The starting design is a 67-residue minibinder directed at an ester cyclase from Chloroflexota.

Target sequence: MSIEENKNIVRRYQEAYNNCDFDALAELVSADVLTPNIIAGMPSGLEGAKVVHQTTLIGMPDYHTNIEDLIAKGDKVVARVTMTGTHTGNFWGIPATGKRVNLTGIYIVRIANGKIVEHWGEENGMIVIKQLGFKTRLEPISE

Starting binder sequence: SAAEIRRILDSESSEDVEEIPFPYPRELGRRVAKARLIRVDGQPVIILGLADDEGDEPSALIIEREQ

This is the structural model for those sequences.
């Protein structure tokens, strides 16, 4: 597939994700997509990605990802993204603060046979903690 | 205190301590062994027990409201 076709798959993937169009996601993403950023206790593959997204939307129903840049070479596409949301619900255990978040991320996908088969991503999750009005400290608790 | 933090992390859900499914921020994901929410003067405080490579929990990340 051409690099332009691969970029369009990523655009459609992100749109489907933002709209919770899981039928479209199943056409664009392999069910056993390799996602090395594993959260403990979550299913693997596309099912795990859906659970994470749906859980996030409970806390921030307007959570939205914008593609800022796409770079493609061979079978890979890199997306530079921004994510926004408003913390109006229970966000991963944190009661609503009413605060708005804006964070950045990058993901890399590999495309095979017109589907995303690998997804690697990083985001600055610590900035969300500060944006929600929290501070952090590290405490030793061993003897 | 370290002893109080350990007690909270070892607690099951109760009126005073809530287990939460929180590996957020996600960059800490695999290190977070336990997550608890408590309230101090009505304000939420999140305590994340952080595992080392040997499975011990030598530290905790405390997430609390700014003043």
């Amino acid at each position: 597939m051409s690099i332009e076709e691969n970029k369009n798959i990523v655009r459609r993937y992100q749109e489907a994700y933002n709209n919770c169009d899981f039928d479209a996601l199943a056409e664009l993403v392999s069910a056993d997509v390799l996602t090395p950023n594993i959260i403990a206790g979550m299913p693997s593959g596309l099912e795990g990605a859906k659970v994470v997204h749906q859980t996030t939307l409970i806390g921030m129903p307007d959570y939205h990802t914008n593609i800022e840049d796409l770079i493609a070479k061979g079978d890979k596409v890199v997306a530079r993204v921004t994510m926004t949301g408003t913390h109006t619900g229970n966000f991963w255990g944190i009661p609503a603060t009413g605060k708005r978040v804006n964070l950045t991320g990058i993901y890399i996908v590999r495309i095979a046979n017109g589907k995303i088969v690998e997804h690697w991503g990083e985001e600055n999750g610590m900035i969300v903690i500060k944006q929600l009005g929290f501070k952090t400290r590290l405490e030793p608790i061993s003897e | 205190s370290a002893a109080e933090i350990r007690r909270i992390l070892d607690s099951e859900s109760s009126e005073d301590v809530e287990e939460i499914p929180f590996p957020y921020p996600r960059e800490l994901g695999r290190r977070v062994a336990k997550a608890r929410l408590i309230r101090v003067d009505g304000q939420p405080v999140i305590i994340l027990g952080l595992a080392d490579d040997e499975g011990d929990e030598p530290s905790a990340l405390i997430i609390e409201r700014e003043q």

The structures described here are models, and each effect on binding is calculated, with no experiment behind it.

The binder's fourth strand runs antiparallel to a strand near the target's C-terminus. Backbone hydrogen bonds join binder P58, A60, I62, E64 and E66 to the target segment from G133 to S142, while binder L61 and I63 lie against target L138 and F134, respectively. The binder's first helix rests on target I141. A binder loop, F22 to E27, covers a second patch that includes target F91, W92, G125, M126 and V128.

## Design 1: A3E

Binder A3, in the first helix, has no lasting contact with the target. The A3E variant's predicted affinity is maintained, and the starting design remains the best so far. Glutamate makes no steady contact either, which probably explains why its charge is tolerated.

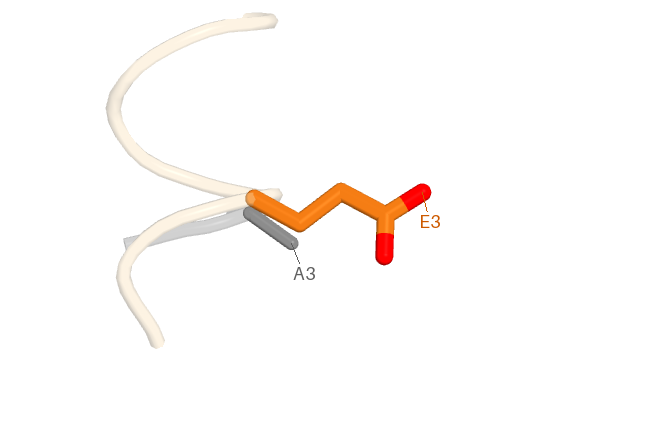
A3E, with no target residue near enough to draw; in all close-ups the old side chain is gray, the new one orange and target residues blue. In every panel, a dashed line is a polar contact in that particular model; only those that persist from model to model count as bonds in the text.

## Design 2: A60L

Binder A60, in the fourth strand, forms a backbone hydrogen bond with target E139 and touches target I141. When A60L is modeled, the complex is greatly destabilized, and the mutation is dropped. The binder can no longer be placed reliably, so the cause is uncertain, but leucine may be too large to let the strands pair.

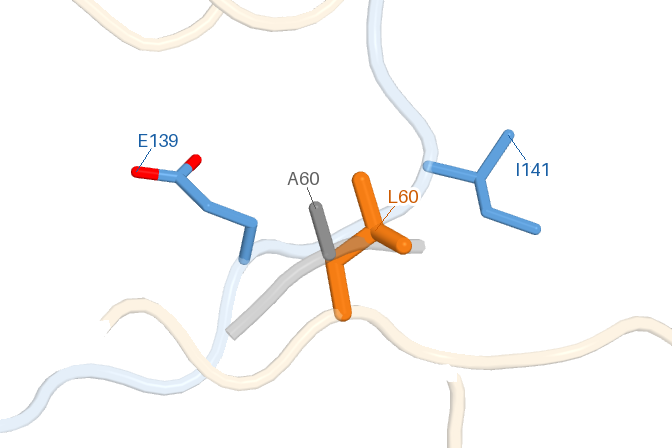
A60L beside target E139 and I141.

## Design 3: R30E

Binder R30 is a loop residue without a persistent target partner. The R30E variant and the starting design are predicted to bind about equally, so arginine stays. Glutamate also finds no partner, and only peripheral contacts shift, suggesting that the sign of the charge matters little here.

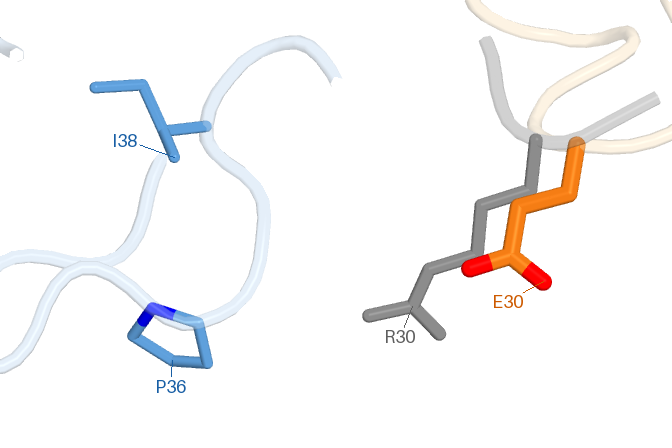
R30E with target P36 and I38.

## Design 4: L61W

Binder L61, in the fourth strand, lies against target T136 and L138. With L61W applied, binding is expected to weaken, and leucine is retained. Tryptophan keeps both partners and also reaches target M126 and R137. More contact therefore need not mean a better fit: the large, rigid ring may crowd a space that suits leucine.

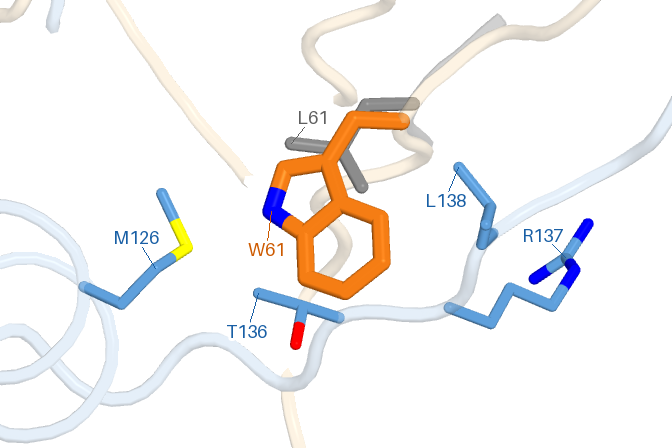
L61W among target M126, T136, R137 and L138.

## Design 5: S59L

Binder S59, at the start of the fourth strand, touches target L138. S59L moves predicted binding in neither direction and is not adopted. Leucine adds contact with target P140, but binder P58 loses its backbone hydrogen bond to target S142, and the changes may offset each other.

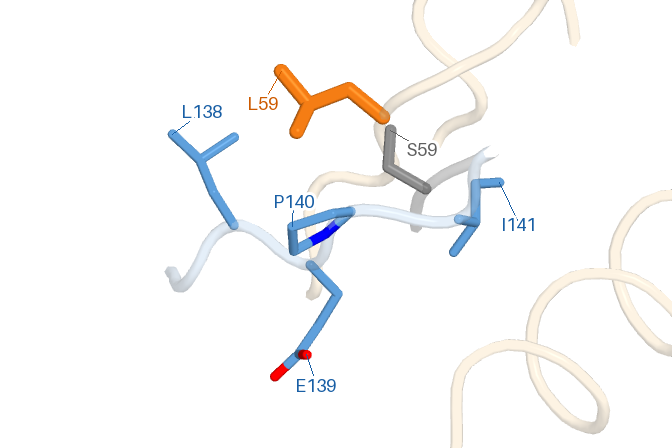
S59L alongside target L138, E139, P140 and I141.

## Design 6: F22T and P58W

Two binder loop residues change together: F22, which rests on target W92 and I94, and P58, whose backbone bonds to target I141 and S142. The variant's predicted affinity falls sharply, and both mutations are discarded. W58 preserves the backbone bonds and adds contact with I141, whereas T22 only grazes target I39. Removing an aromatic ring from a hydrophobic patch is a plausible cause, though neither mutation is tested alone.

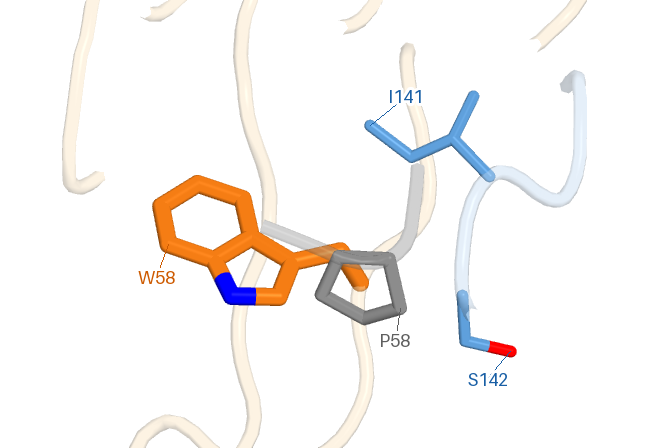
P58W next to target I141 and S142.

## Design 7: R31P

Binder R31 is a loop residue with no stable target contact. When R31P is modeled, the complex is stabilized, and this becomes the best design so far. Proline itself stays clear of the target, but binder P21, P25 and E27 gain contacts with target M42, I39 and M126, respectively. Since proline restricts the backbone, it may help hold the preceding loop in a shape that fits the target.

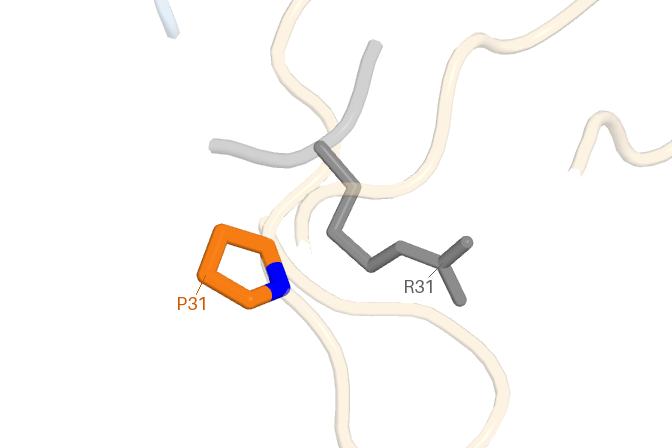
R31P, with no target residue close enough to be shown.

## Design 8: R65K

Binder R65, at the end of the fourth strand, lies against target F134. The R65K variant is predicted to bind more weakly than the best design so far, which now carries R31P, and is set aside. Lysine only brushes target G133, F134 and K135. As the charge is unchanged, arginine's advantage may be its flat guanidinium group, which suits an aromatic neighbor.

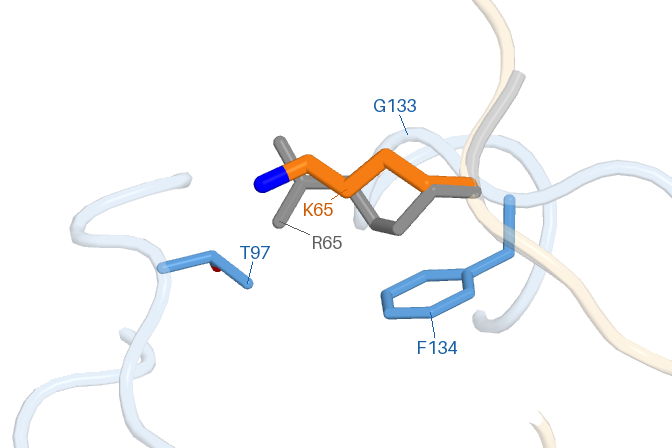
R65K near target T97, G133 and F134.

## Design 9: R30I

Binder R30, now next to P31, still has no steady target partner. Under R30I, binding should weaken in the model, so arginine is kept. Isoleucine makes no lasting contact, while binder P21, P23 and P25 lose theirs with target M42, F91 and N37. Given that glutamate is tolerated in the starting design, loss of positive charge is an unlikely explanation; a hydrophobic, beta-branched residue may instead disturb the loop.

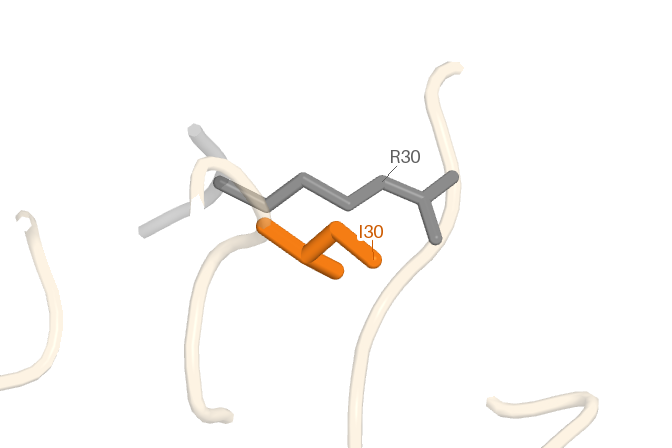
R30I, with no target residue within drawing range.

## Design 10: L28R

Binder L28, in the same loop, touches target L138. L28R sends predicted binding downward and is not carried forward. Arginine still reaches L138, but binder P25 loses target I39, and binder L37 loses target G93. A charged group is probably a poorer neighbor than leucine for this nonpolar surface.

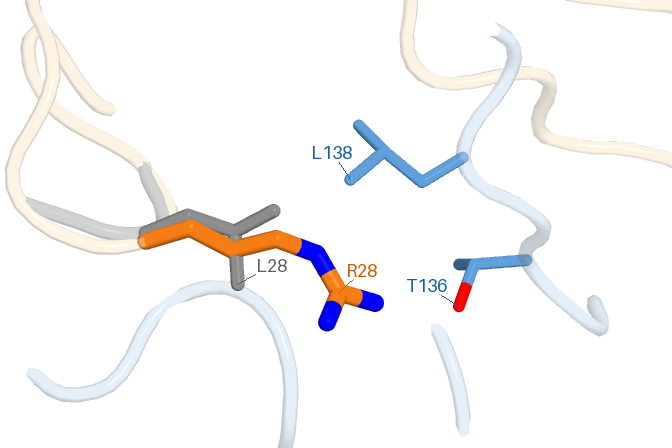
L28R with target T136 and L138.

## Design 11: R39V and I62T

Binder R39, in the second strand, grazes target P95. Binder I62, in the fourth, contacts target R137 and shares a backbone hydrogen bond with it. With R39V and I62T together, predicted affinity decreases greatly, and neither is kept. V39 has no steady contact, T62 retains both interactions with R137, and binder I5 loses target E139 nearby. A smaller, more polar residue at 62 may loosen the packing, but R39V could also be responsible.

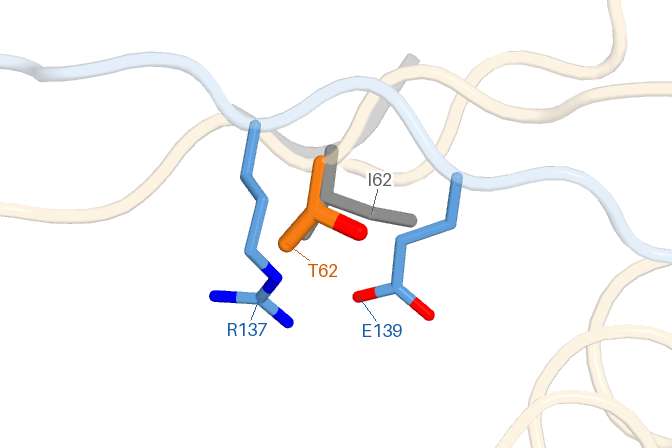
I62T beside target R137 and E139.

## Design 12: Y24K

Binder Y24 sits in the loop, against target E123, G125 and V128. When Y24K is modeled, the complex is strongly destabilized, so tyrosine stays. Lysine leaves all three partners and merely skims target A40, and neighboring loop contacts rearrange. It forms no salt bridge with E123, which suggests that this patch favors a broad ring over a complementary charge.

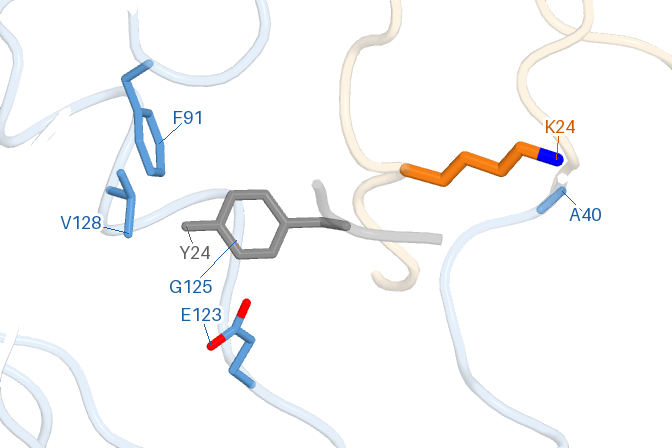
Y24K amid target A40, F91, E123, G125 and V128.

## Design 13: R6L

Binder R6, in the first helix, touches target I141 and E143, forming a hydrogen bond to the backbone of the former and a salt bridge with the latter. The R6L variant is predicted to bind far more weakly than the best design so far and is discarded. Leucine keeps only the nonpolar contact with I141. New hydrogen bonds from binder E27 and E57 apparently cannot replace arginine's polar hold on the target's tail.

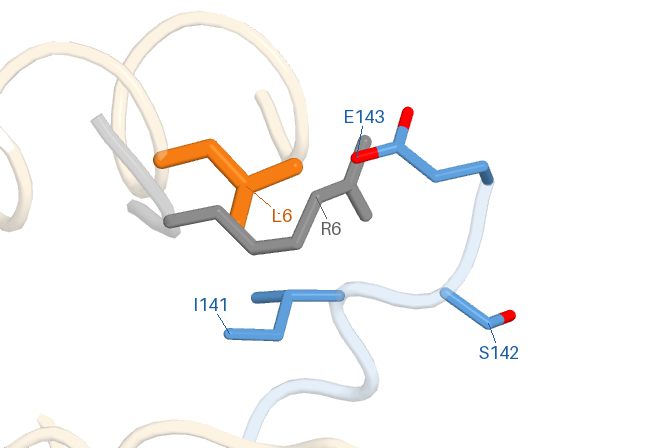
R6L by target I141, S142 and E143.

## Design 14: I62Q

Binder I62 pairs with target R137 through its backbone and also lies against it. With I62Q alone, modeled binding weakens greatly, and isoleucine is retained. No dependable bound arrangement emerges, so there are no new contacts to interpret. Glutamine, like threonine in design 11, is polar, and both results fit a need for hydrophobic bulk here.

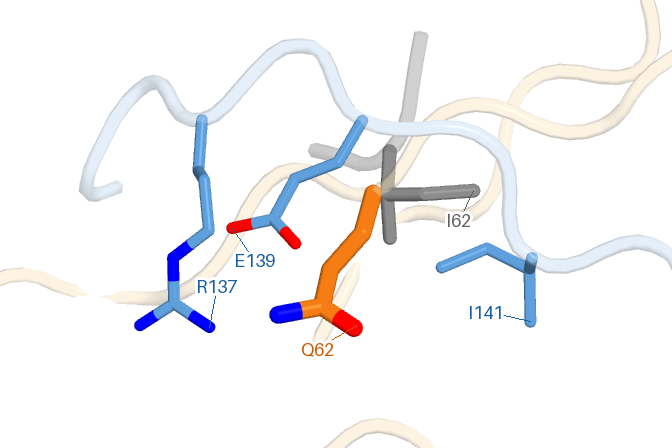
I62Q with target R137, E139 and I141.

## Design 15: E27M and E57I

Two binder loop glutamates change: E27, which touches target M126, and E57, which only brushes target I141. Together, E27M and E57I move predicted binding upward, and both join R31P in the best design so far. M27 contacts target G125 and M126, and binder L28 gains M126, although some other contacts lapse. I57 remains marginal. Methionine plausibly suits this nonpolar helix surface better than glutamate does, but the gain cannot be assigned to either mutation alone.

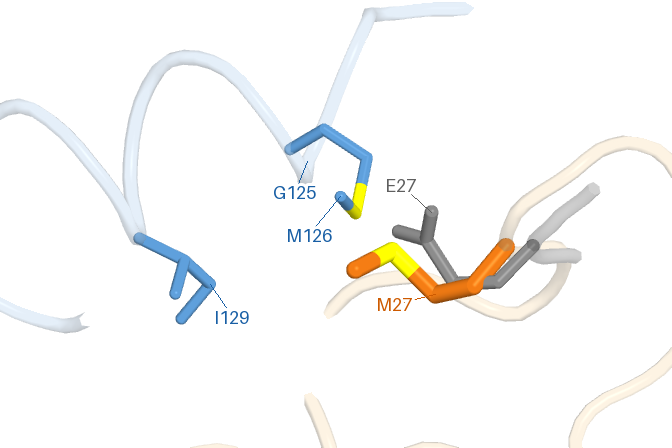
E27M against target G125, M126 and I129.

## Design 16: M27H and E66D

Binder M27 lies on target G125 and M126, while binder E66, just beyond the fourth strand, touches target K135 and bonds to the backbone of target G133. With M27H and E66D, predicted affinity is maintained, and the pair is not adopted. H27 keeps only M126, whereas D66 preserves glutamate's interactions and adds target F134. Both mutations may be harmless, or their effects may cancel.

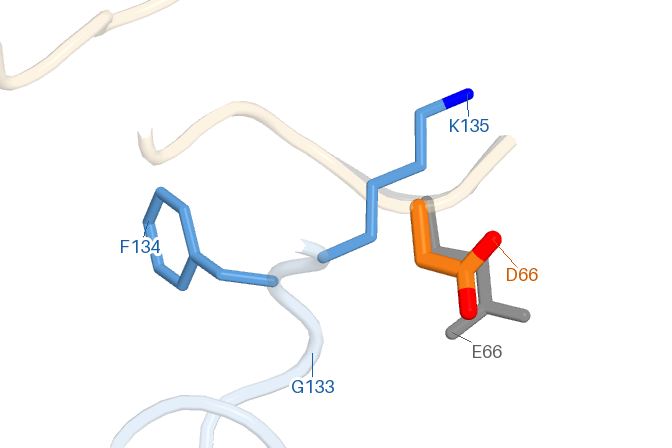
E66D near target G133, F134 and K135.

## Design 17: P21K

Binder P21, in the first strand, touches target W92. When P21K is modeled, the complex is stabilized, making this the best design so far. Lysine keeps W92 and also reaches target M42. No salt bridge appears, so the benefit probably comes from its long aliphatic stem spanning two hydrophobic residues.

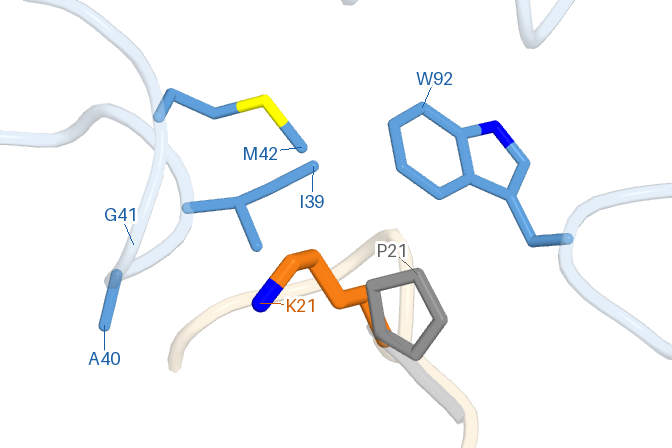
P21K with target I39, A40, G41, M42 and W92.

## Design 18: P58T

Binder P58 forms backbone hydrogen bonds with target I141 and S142. The P58T variant and the best design so far are predicted to bind about equally, so proline remains. Threonine keeps the bond to I141 and touches S142 without that second bond, while binder R6 loses its salt bridge to target E143. Neither lost interaction appears essential, which suggests that R6L suffers from more than the missing salt bridge.

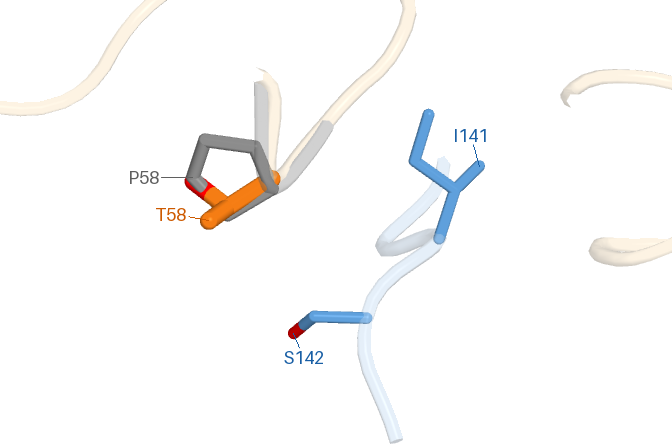
P58T beside target I141 and S142.

## The final design and the target's preferences

The best design overall is design 17, which carries P21K, E27M, R31P and E57I. It is predicted to bind far better than the starting design, and its interface is modeled with confidence.

Final binder sequence: SAAEIRRILDSESSEDVEEIKFPYPRMLGRPVAKARLIRVDGQPVIILGLADDEGDIPSALIIEREQ

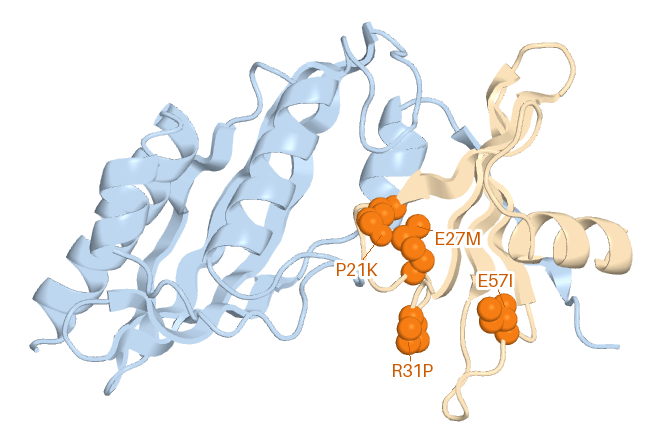
The whole final complex, with the target pale blue, the binder pale orange and side chains that differ from the start as orange spheres.

The predictions favor a binder strand paired with target G133 to S142, with small alanine at binder position 60, leucine at 61, hydrophobic isoleucine at 62 and arginine at 65 against target F134. Arginine is also favored at binder position 6, where it can hydrogen-bond to the backbone of target I141. Binder positions 58 and 59 appear more permissive.

Across the second patch, the models favor tyrosine at binder position 24, leucine at 28 and a long side chain at 21 that reaches target M42 and W92. Proline at 31 seems to help indirectly. Phenylalanine at 22, methionine at 27 and isoleucine at 57 have support only from paired mutations.

The changes to avoid, according to these predictions, are extra bulk at binder positions 60 and 61, a polar residue at 62, positive charge at 24 or 28, leucine at 6, lysine at 65 and isoleucine at 30.